# Nanobody swaps against a Patescibacteria nucleotidyltransferase

The target is a polymerase beta nucleotidyltransferase domain-containing protein from the Patescibacteria group.

Target sequence: MKTNPLSKYQDKISELAQKHHISYLALFGSHARGEAKQDSDIDLLVDFKRTPDLIELYDAEQDYARLLKKDLDFVTVGGLNKYIKPYILPDLITLYGTRPTSIS

Starting nanobody, the first template (both chains numbered sequentially): QVQLVESGGGLVRPGGSLRLSCAASGSTSGIGSMGWYRQAPGKQRELVARIYGKRLTYYADSVKGRFTISRDNAKNAVYLQMNSLKPEDTAVYYCNAQGKFNSELEYWGQGTQVTVSS

A model of the two together, with the target as the first chain:
Amino acid sequence: MKTNPLSKYQDKISELAQKHHISYLALFGSHARGEAKQDSDIDLLVDFKRTPDLIELYDAEQDYARLLKKDLDFVTVGGLNKYIKPYILPDLITLYGTRPTSIS
Amino acid sequence: QVQLVESGGGLVRPGGSLRLSCAASGSTSGIGSMGWYRQAPGKQRELVARIYGKRLTYYADSVKGRFTISRDNAKNAVYLQMNSLKPEDTAVYYCNAQGKFNSELEYWGQGTQVTVSS
């Protein structure tokens, strides 16, 4: 059973997603699998309503890092390739929005 | 545009080690992942290892446990530590980078020769 370890942040997660025009945000990696250690970074898969520029992406990443008080890795849906998808897609826990059809 | 420059290739005996480096320059802020491919004579180019972000990695089965990819995000560089080298690892190794928002945007280095031979 996958438990959402970020559920206590849900209101703020949603607020930041709206601020940054995020269409989909999901947790993957060790935190999604329940295998995270105290120092584990948080891995987030993100998609946007419109492709952001790099400053906008950085700002969103930093807002979530400050909220979650963790170093984190943003991976975009468009940046996935066939080699990494089998290791990410099975673990996804939706934090916000609707999973894109390109990865359903 | 992004330019990728590999270094660290060479001749090594079986069981030896090499460390490949790839430095990215130019418009590097749009790079989302970097990795290494190799092509041996008479074979198709194959993915060896790739890193997304800081630590999300993929390795081909033939190199797991022997090769380690790492990335210095501040320097836009990627490294491949190759241990326990075998003659079968002989190939031209190519650095590759893909776009942060579109993995079909690719950049290739010129390649560096790795030869594992007595």
């Amino acid at each position: 059973m996958k438990t959402n370890p970020l559920s206590k942040y849900q209101d703020k997660i949603s607020e930041l997603a709206q601020k940054h025009h995020i269409s989909y945000l999901a947790l993957f990696g060790s935190h999604a699998r329940g295998e995270a250690k105290q120092d584990s970074d948080i891995d987030l898969l993100v998609d946007f309503k419109r492709t952001p520029d790099l400053i906008e992406l950085y700002d969103a990443e930093q807002d979530y890092a400050r909220l979650l008080k963790k170093d984190l890795d943003f991976v975009t849906v468009g940046g996935l390739n066939k080699y990494i998808k089998p290791y990410i897609l099975p673990d996804l826990i939706t934090l916000y929005g609707t999973r894109p059809t390109s990865i359903s | 545009q992004v330019q990728l420059v590999e270094s660290g290739g060479g001749l090594v005996r079986p069981g030896g080690s090499l460390r490949l480096s790839c430095a990215a320059s130019g418009s590097t802020s749009g790079i989302g992942s970097m990795g290494w491919y190799r092509q041996a004579p008479g074979k198709q180019r194959e993915l060896v290892a790739r890193i997304y972000g800081k630590r999300l990695t993929y390795y081909a089965d033939s190199v797991k446990g022997r090769f380690t990819i790492s990335r210095d995000n501040a320097k836009n560089a990627v490294y491949l530590q190759m241990n326990s080298l075998k003659p079968e690892d002989t190939a031209v190794y190519y650095c590759n980078a893909q776009g942060k928002f579109n993995s079909e945007l690719e950049y290739w280095g010129q390649g560096t020769q790795v030869t594992v031979s007595s």

All structures and outcomes here are computed predictions of the interface, and none is measured.

## Round 1: G53R

G53R likely leaves complex formation unaffected. In CDR2, glycine only grazes the target's D73, whereas arginine forms a salt bridge with its E61. Binder R50 and Y52 gain packing, but Y52 loses its hydrogen bond to target N81 and R55 stops packing against target D41. These shifts may cancel out, and the template stays.

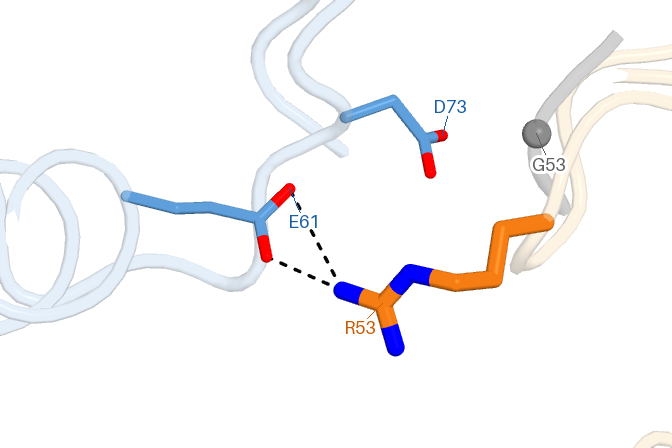
G53R near target E61 and D73, with the old side chain gray, the new one orange and target residues blue. Throughout, dashed lines are the polar contacts of just the one model drawn; the text goes by what most predictions agree on, which may be fewer bonds.

## Round 2: S29K+N102D

The predicted binding call for S29K+N102D is no change. Before and after, CDR1 position 29 only brushes the target's L54, and CDR3 position 102 its G78 and G79. Neither new charge finds a partner, and neither swap is kept.

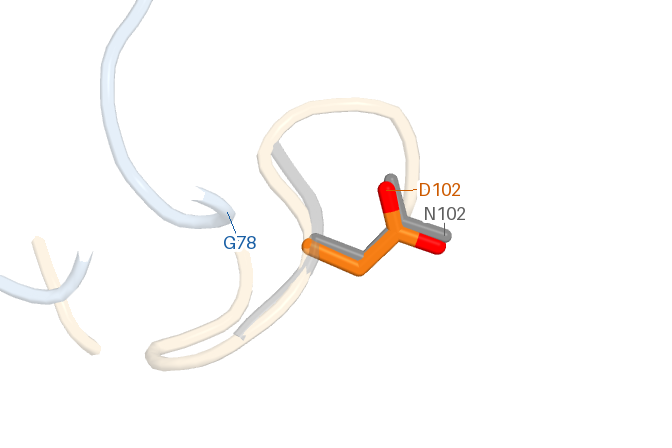
N102D beside target G78.

## Round 3: S29I

With S29I, the modelled association seems to hold. Isoleucine packs against the target's L54, which serine hardly reaches. The hydrophobic pairing is chemically sensible but perhaps too peripheral to matter, and the template keeps serine.

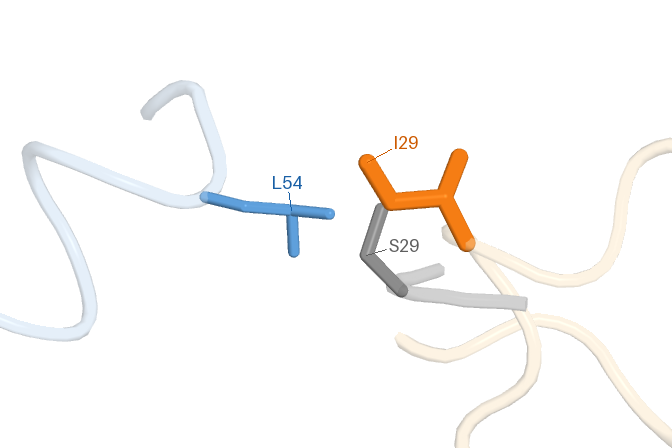
S29I beside target L54.

## Round 4: R55A+L56M

Variant R55A+L56M has lower predicted affinity than the template. In CDR2, alanine gives up arginine's salt bridge and packing with the target's D41. Methionine retains leucine's contact with target F28 but loses I84 and I88. Either the missing charge pair or the thinner hydrophobic packing could be responsible, and both swaps are dropped.

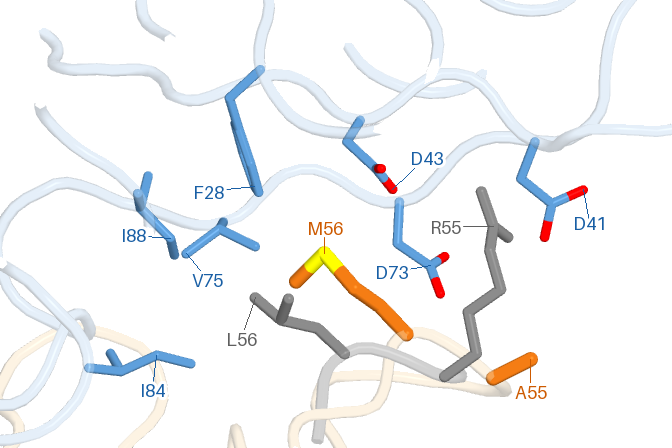
R55A+L56M among target F28, D41, I84 and I88.

## Round 5: G53P+R55L

G53P+R55L likely disfavors complex formation, by a large margin. The variant has no reliable docked arrangement, so its contacts cannot be read. Proline may restrict the CDR2 backbone where glycine was flexible, and leucine cannot replace arginine's salt bridge to the target's D41. Both explanations are conjecture, and the template stays.

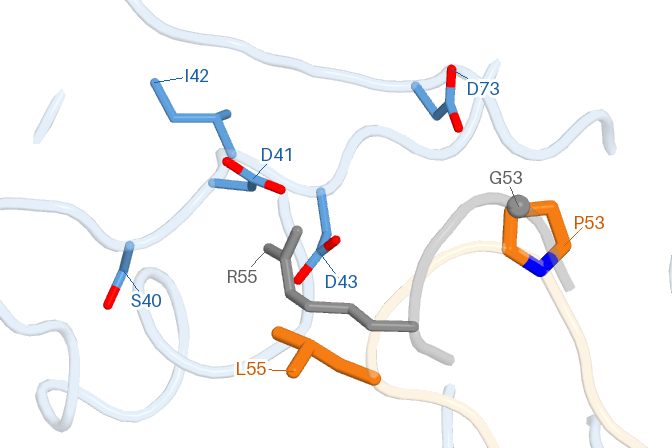
G53P+R55L with target D41, D43 and D73.

## Round 6: G30L+N102T

For G30L+N102T, the computed binding call is no change. CDR1 glycine skims the target's L54, while leucine finds no lasting contact. Threonine stays as loosely placed by target G78 and G79 as asparagine. Elsewhere, binder Y52 picks up target V75 and binder S103 stops packing against G79. Neither swap is retained.

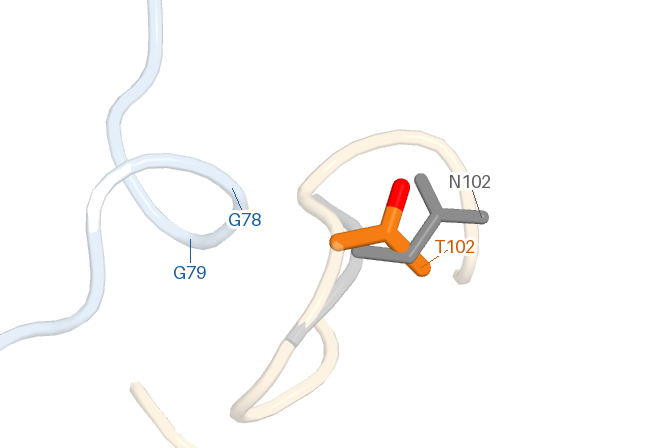
N102T beside target G78 and G79.

## Round 7: G53R+S103A

With G53R+S103A, the modelled association seems to improve. Where glycine made little contact, arginine now bridges to both E61 and D73 of the target. In CDR3, alanine keeps serine's backbone hydrogen bond to target G78 and its packing against G79, but loses the hydrogen bond to the L80 backbone.

Around target N81, the binder's framework Y37 gains a hydrogen bond and R50 packs against N81 and I84, while Y52 gives up a hydrogen bond to N81 and its I84 contact. G53R alone was neutral, so the smaller, nonpolar alanine may help the interface settle, but S103A has not been tried by itself. The pair becomes the template.

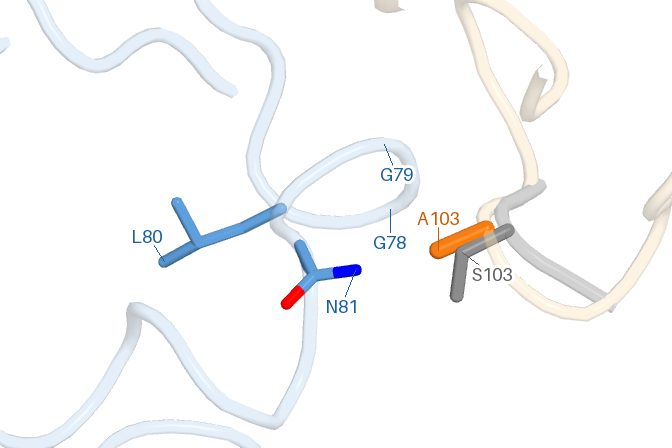
S103A beside target G78, G79, L80 and N81.

## Round 8: G30L

Variant G30L has predicted affinity similar to that of the new template. Glycine's faint contact with the target's L54 again gives way to a leucine with no stable partner. The added bulk seems to miss the interface and is not carried forward.

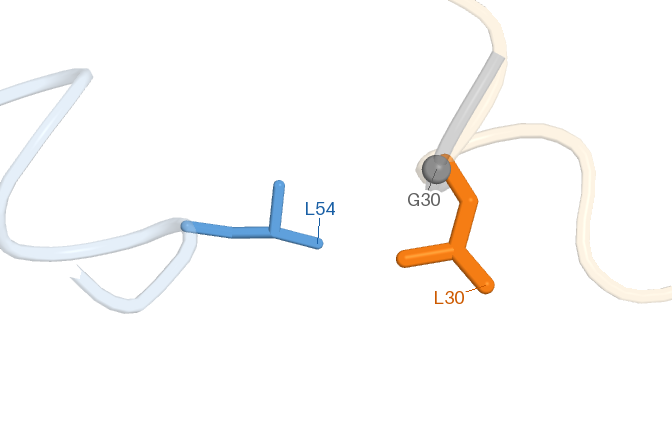
G30L near target L54.

## Round 9: Y58M+F101M

Y58M+F101M likely disfavors complex formation. At binder position 58 in CDR2, methionine keeps tyrosine's contacts with target I84 and Y87 and trades I88 for Y83. In CDR3, F101 covers the target's T51, P52, L54, L57 and T76, but methionine reaches only P52 and T76.

Binder Y52 regains target I84, while Y37 loses its bond to target N81 and K100 leaves target L54. Flexible chains may fill these surfaces less well than aromatic rings, though the two swaps cannot be separated. Both are discarded.

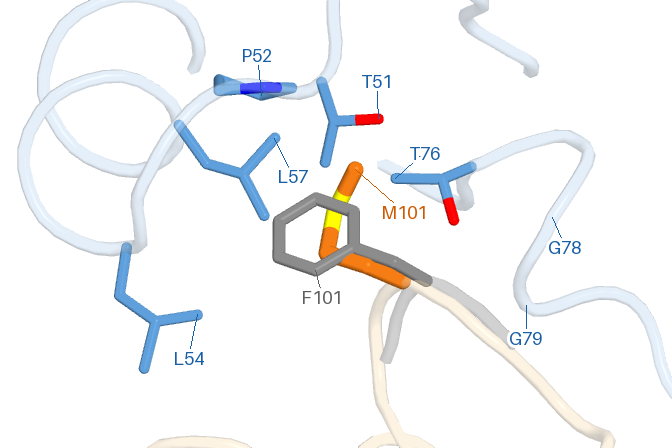
F101M among target T51, P52, L54, L57 and T76.

## Round 10: R50K+Y58M

The predicted binding call for R50K+Y58M is a loss. In CDR2, lysine keeps arginine's packing against the target's I84 but not N81. Methionine at binder 58 holds target I84 and I88 and exchanges Y87 for F28.

Despite some new packing nearby, binder Y37 and Y52 lose hydrogen bonds to target N81, and R53 loses its bridge to target D73. A disturbed N81 network is a plausible cause. Y58M appears in both this loss and the previous one, but never alone. The template stays.

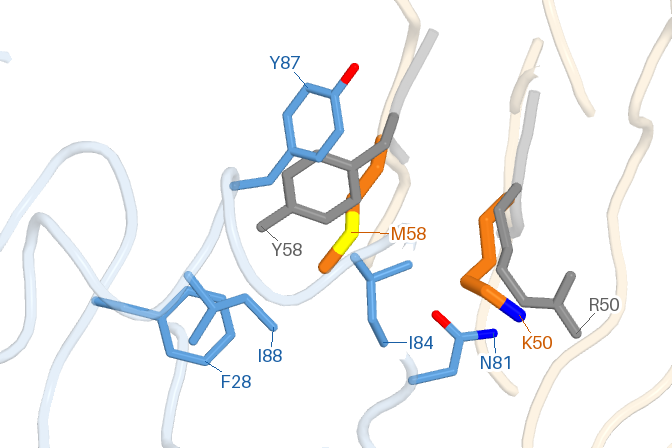
R50K+Y58M near target F28, N81, I84, Y87 and I88.

## Round 11: K100I

With K100I, the computed association seems to improve. Both residues at this CDR3 position pack against the target's L54 and L57 and make a backbone hydrogen bond to its T76. Isoleucine probably suits the two leucines better because it brings no unpaired charge to a greasy surface.

Binder Y52 also gains packing against target I84, and R55 a backbone hydrogen bond to target D73, while R53 loses its D73 salt bridge. K100I joins the template.

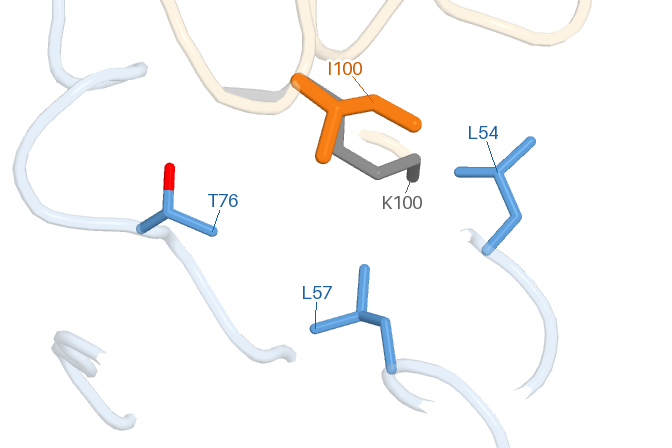
K100I against target L54, L57 and T76.

## Round 12: L56T

Variant L56T is expected to match the template in affinity. Threonine preserves leucine's packing against the target's F28 and D73 and the backbone bond to D73, and adds hydrogen bonds to target D43 and D73. The new polar bonds may only repay the cost of shedding water and losing hydrophobic bulk. Leucine stays.

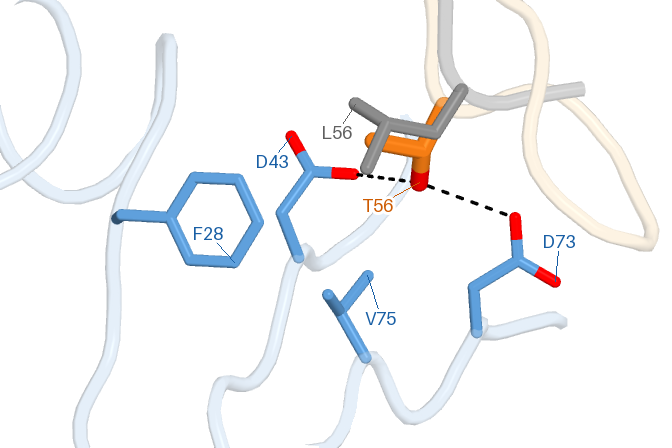
L56T near target F28, D43 and D73.

## Round 13: K54R

K54R likely leaves complex formation unaffected. In CDR2, arginine keeps lysine's backbone bond and packing with the target's D73, but loses the salt bridge to target E61 and the hydrogen bond to the L72 backbone. The contacts do not explain why this costs so little. The template keeps lysine.

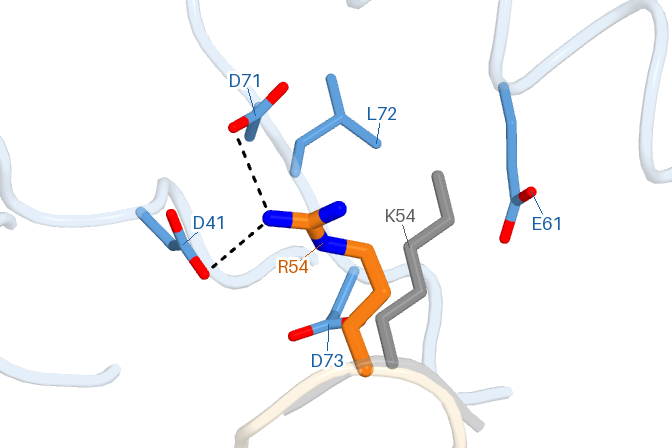
K54R near target E61, L72 and D73.

## Round 14: R53G

For R53G, the modelled binding call is a loss. Returning to glycine removes packing against the target's Y58 and the salt bridge to its E61. Binder R50 also leaves target N81 and I84, and Y37 loses its N81 bond, although binder Y52 and Y58 gain contacts with target N81 and Y83, respectively.

This single swap shows that R53 contributes in the current template, even though adding it to the starting design was neutral. Its value seems to depend on the rest of the interface, and it stays.

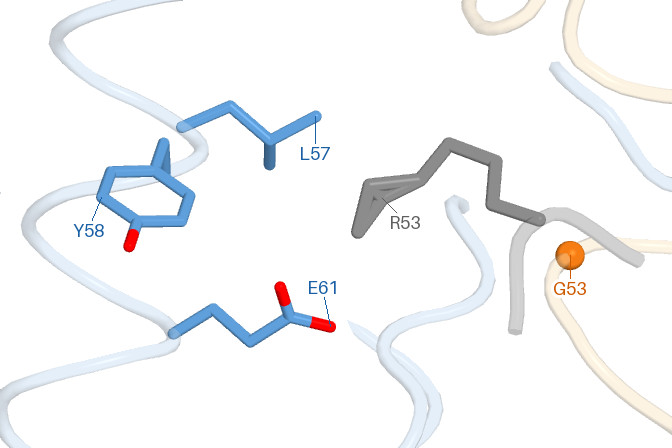
R53G near target L57, Y58 and E61.

## Round 15: S29K

With S29K, the predicted association seems to hold. Serine grazes the target's L54, and lysine merely extends that light touch to target Y58. Binder R55 loses its backbone bond to target D73 without evident cost. The swap is not kept.

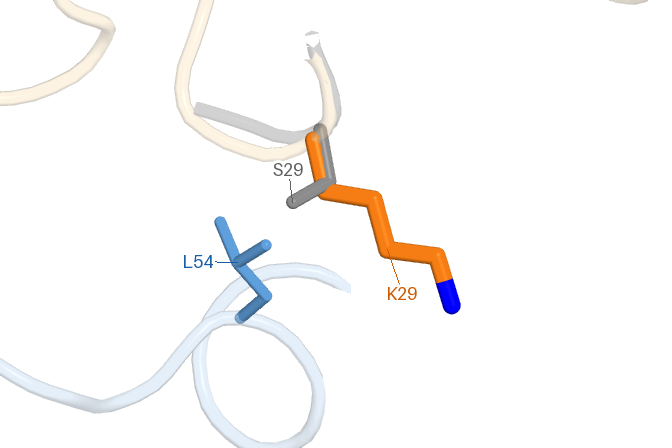
S29K beside target L54.

## Round 16: Y52F+R53G

Variant Y52F+R53G has lower computed affinity than the template. In CDR2, phenylalanine still packs against the target's I84, but loses V75 and lacks a hydroxyl to bond with the N81 backbone. Glycine again forfeits target Y58 and E61, and binder R50 leaves N81 and I84. R53G alone is already a loss, so the cost of Y52F remains unknown. Both are dropped.

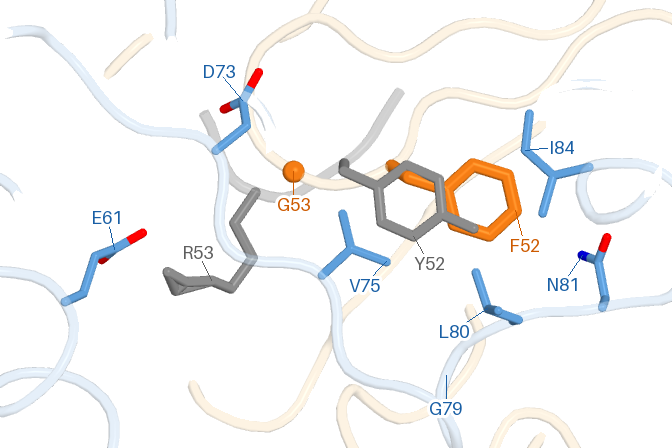
Y52F+R53G near target E61, V75, N81 and I84.

## Round 17: I100L

I100L likely leaves complex formation unaffected. Leucine keeps isoleucine's packing against the target's L57 and the backbone bond to T76, though it no longer reaches target L54. This suggests that nonpolar character matters more here than exact branching. Isoleucine stays.

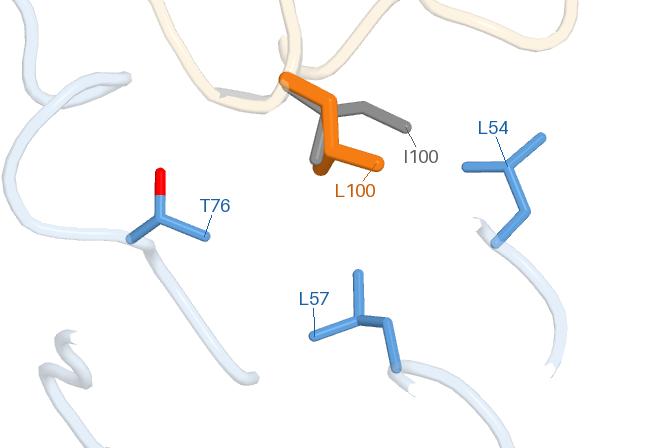
I100L near target L54, L57 and T76.

## Round 18: S29A+Q98E

The predicted binding call for S29A+Q98E is no change. Alanine, like serine, sits at the margin, brushing the target's L54 and now Y58. In CDR3, glutamate preserves glutamine's hydrogen bond to target N81 and adds packing there, consistent with either side chain accepting that bond. Binder L56 loses packing against target D73. Neither swap is kept.

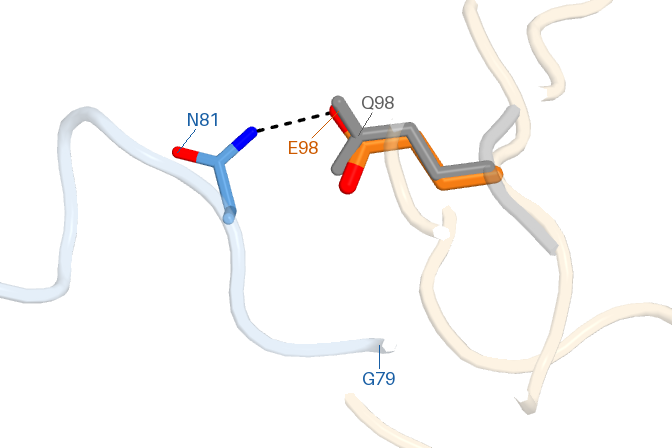
Q98E near target G79 and N81.

## The resulting design

The best design is the template from round 11, carrying G53R+K100I+S103A. Its modelled interface is confident, and its predicted binding is far better than that of the starting nanobody.

Final sequence: QVQLVESGGGLVRPGGSLRLSCAASGSTSGIGSMGWYRQAPGKQRELVARIYRKRLTYYADSVKGRFTISRDNAKNAVYLQMNSLKPEDTAVYYCNAQGIFNAELEYWGQGTQVTVSS

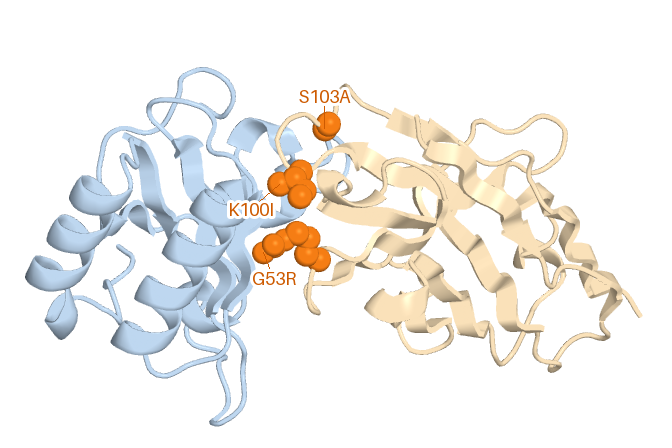
The whole final complex, with the target pale blue, the binder pale orange and side chains that differ from the start as orange spheres.

## What the target wants

The predictions favor nonpolar CDR3 side chains against the target's L54 and L57: isoleucine or leucine at binder 100 rather than lysine, beside F101, whose ring also covers target T51, P52 and T76. Alanine at binder 103 fits against target G78 and G79, though its benefit is seen only together with R53.

In CDR2, they favor arginine at 53, reaching the target's E61 and Y58. Binder residues 54 to 56 make backbone bonds to target D73, with lysine or arginine tolerated at 54 and leucine or threonine at 56.

Target N81 is held by binder Y37, R50, Y52 and Q98, where glutamate also serves. Binder L47 and Y58 pack against the neighboring target residues Y83, I84 and Y87. The swaps tried at binder 29, 30 and 102 offer no predicted gain.

The predictions argue against returning to glycine at 53 in the final design, and most strongly against G53P+R55L. They also disfavor R55A+L56M, Y58M+F101M and R50K+Y58M, although in each pair the responsible swap is unresolved.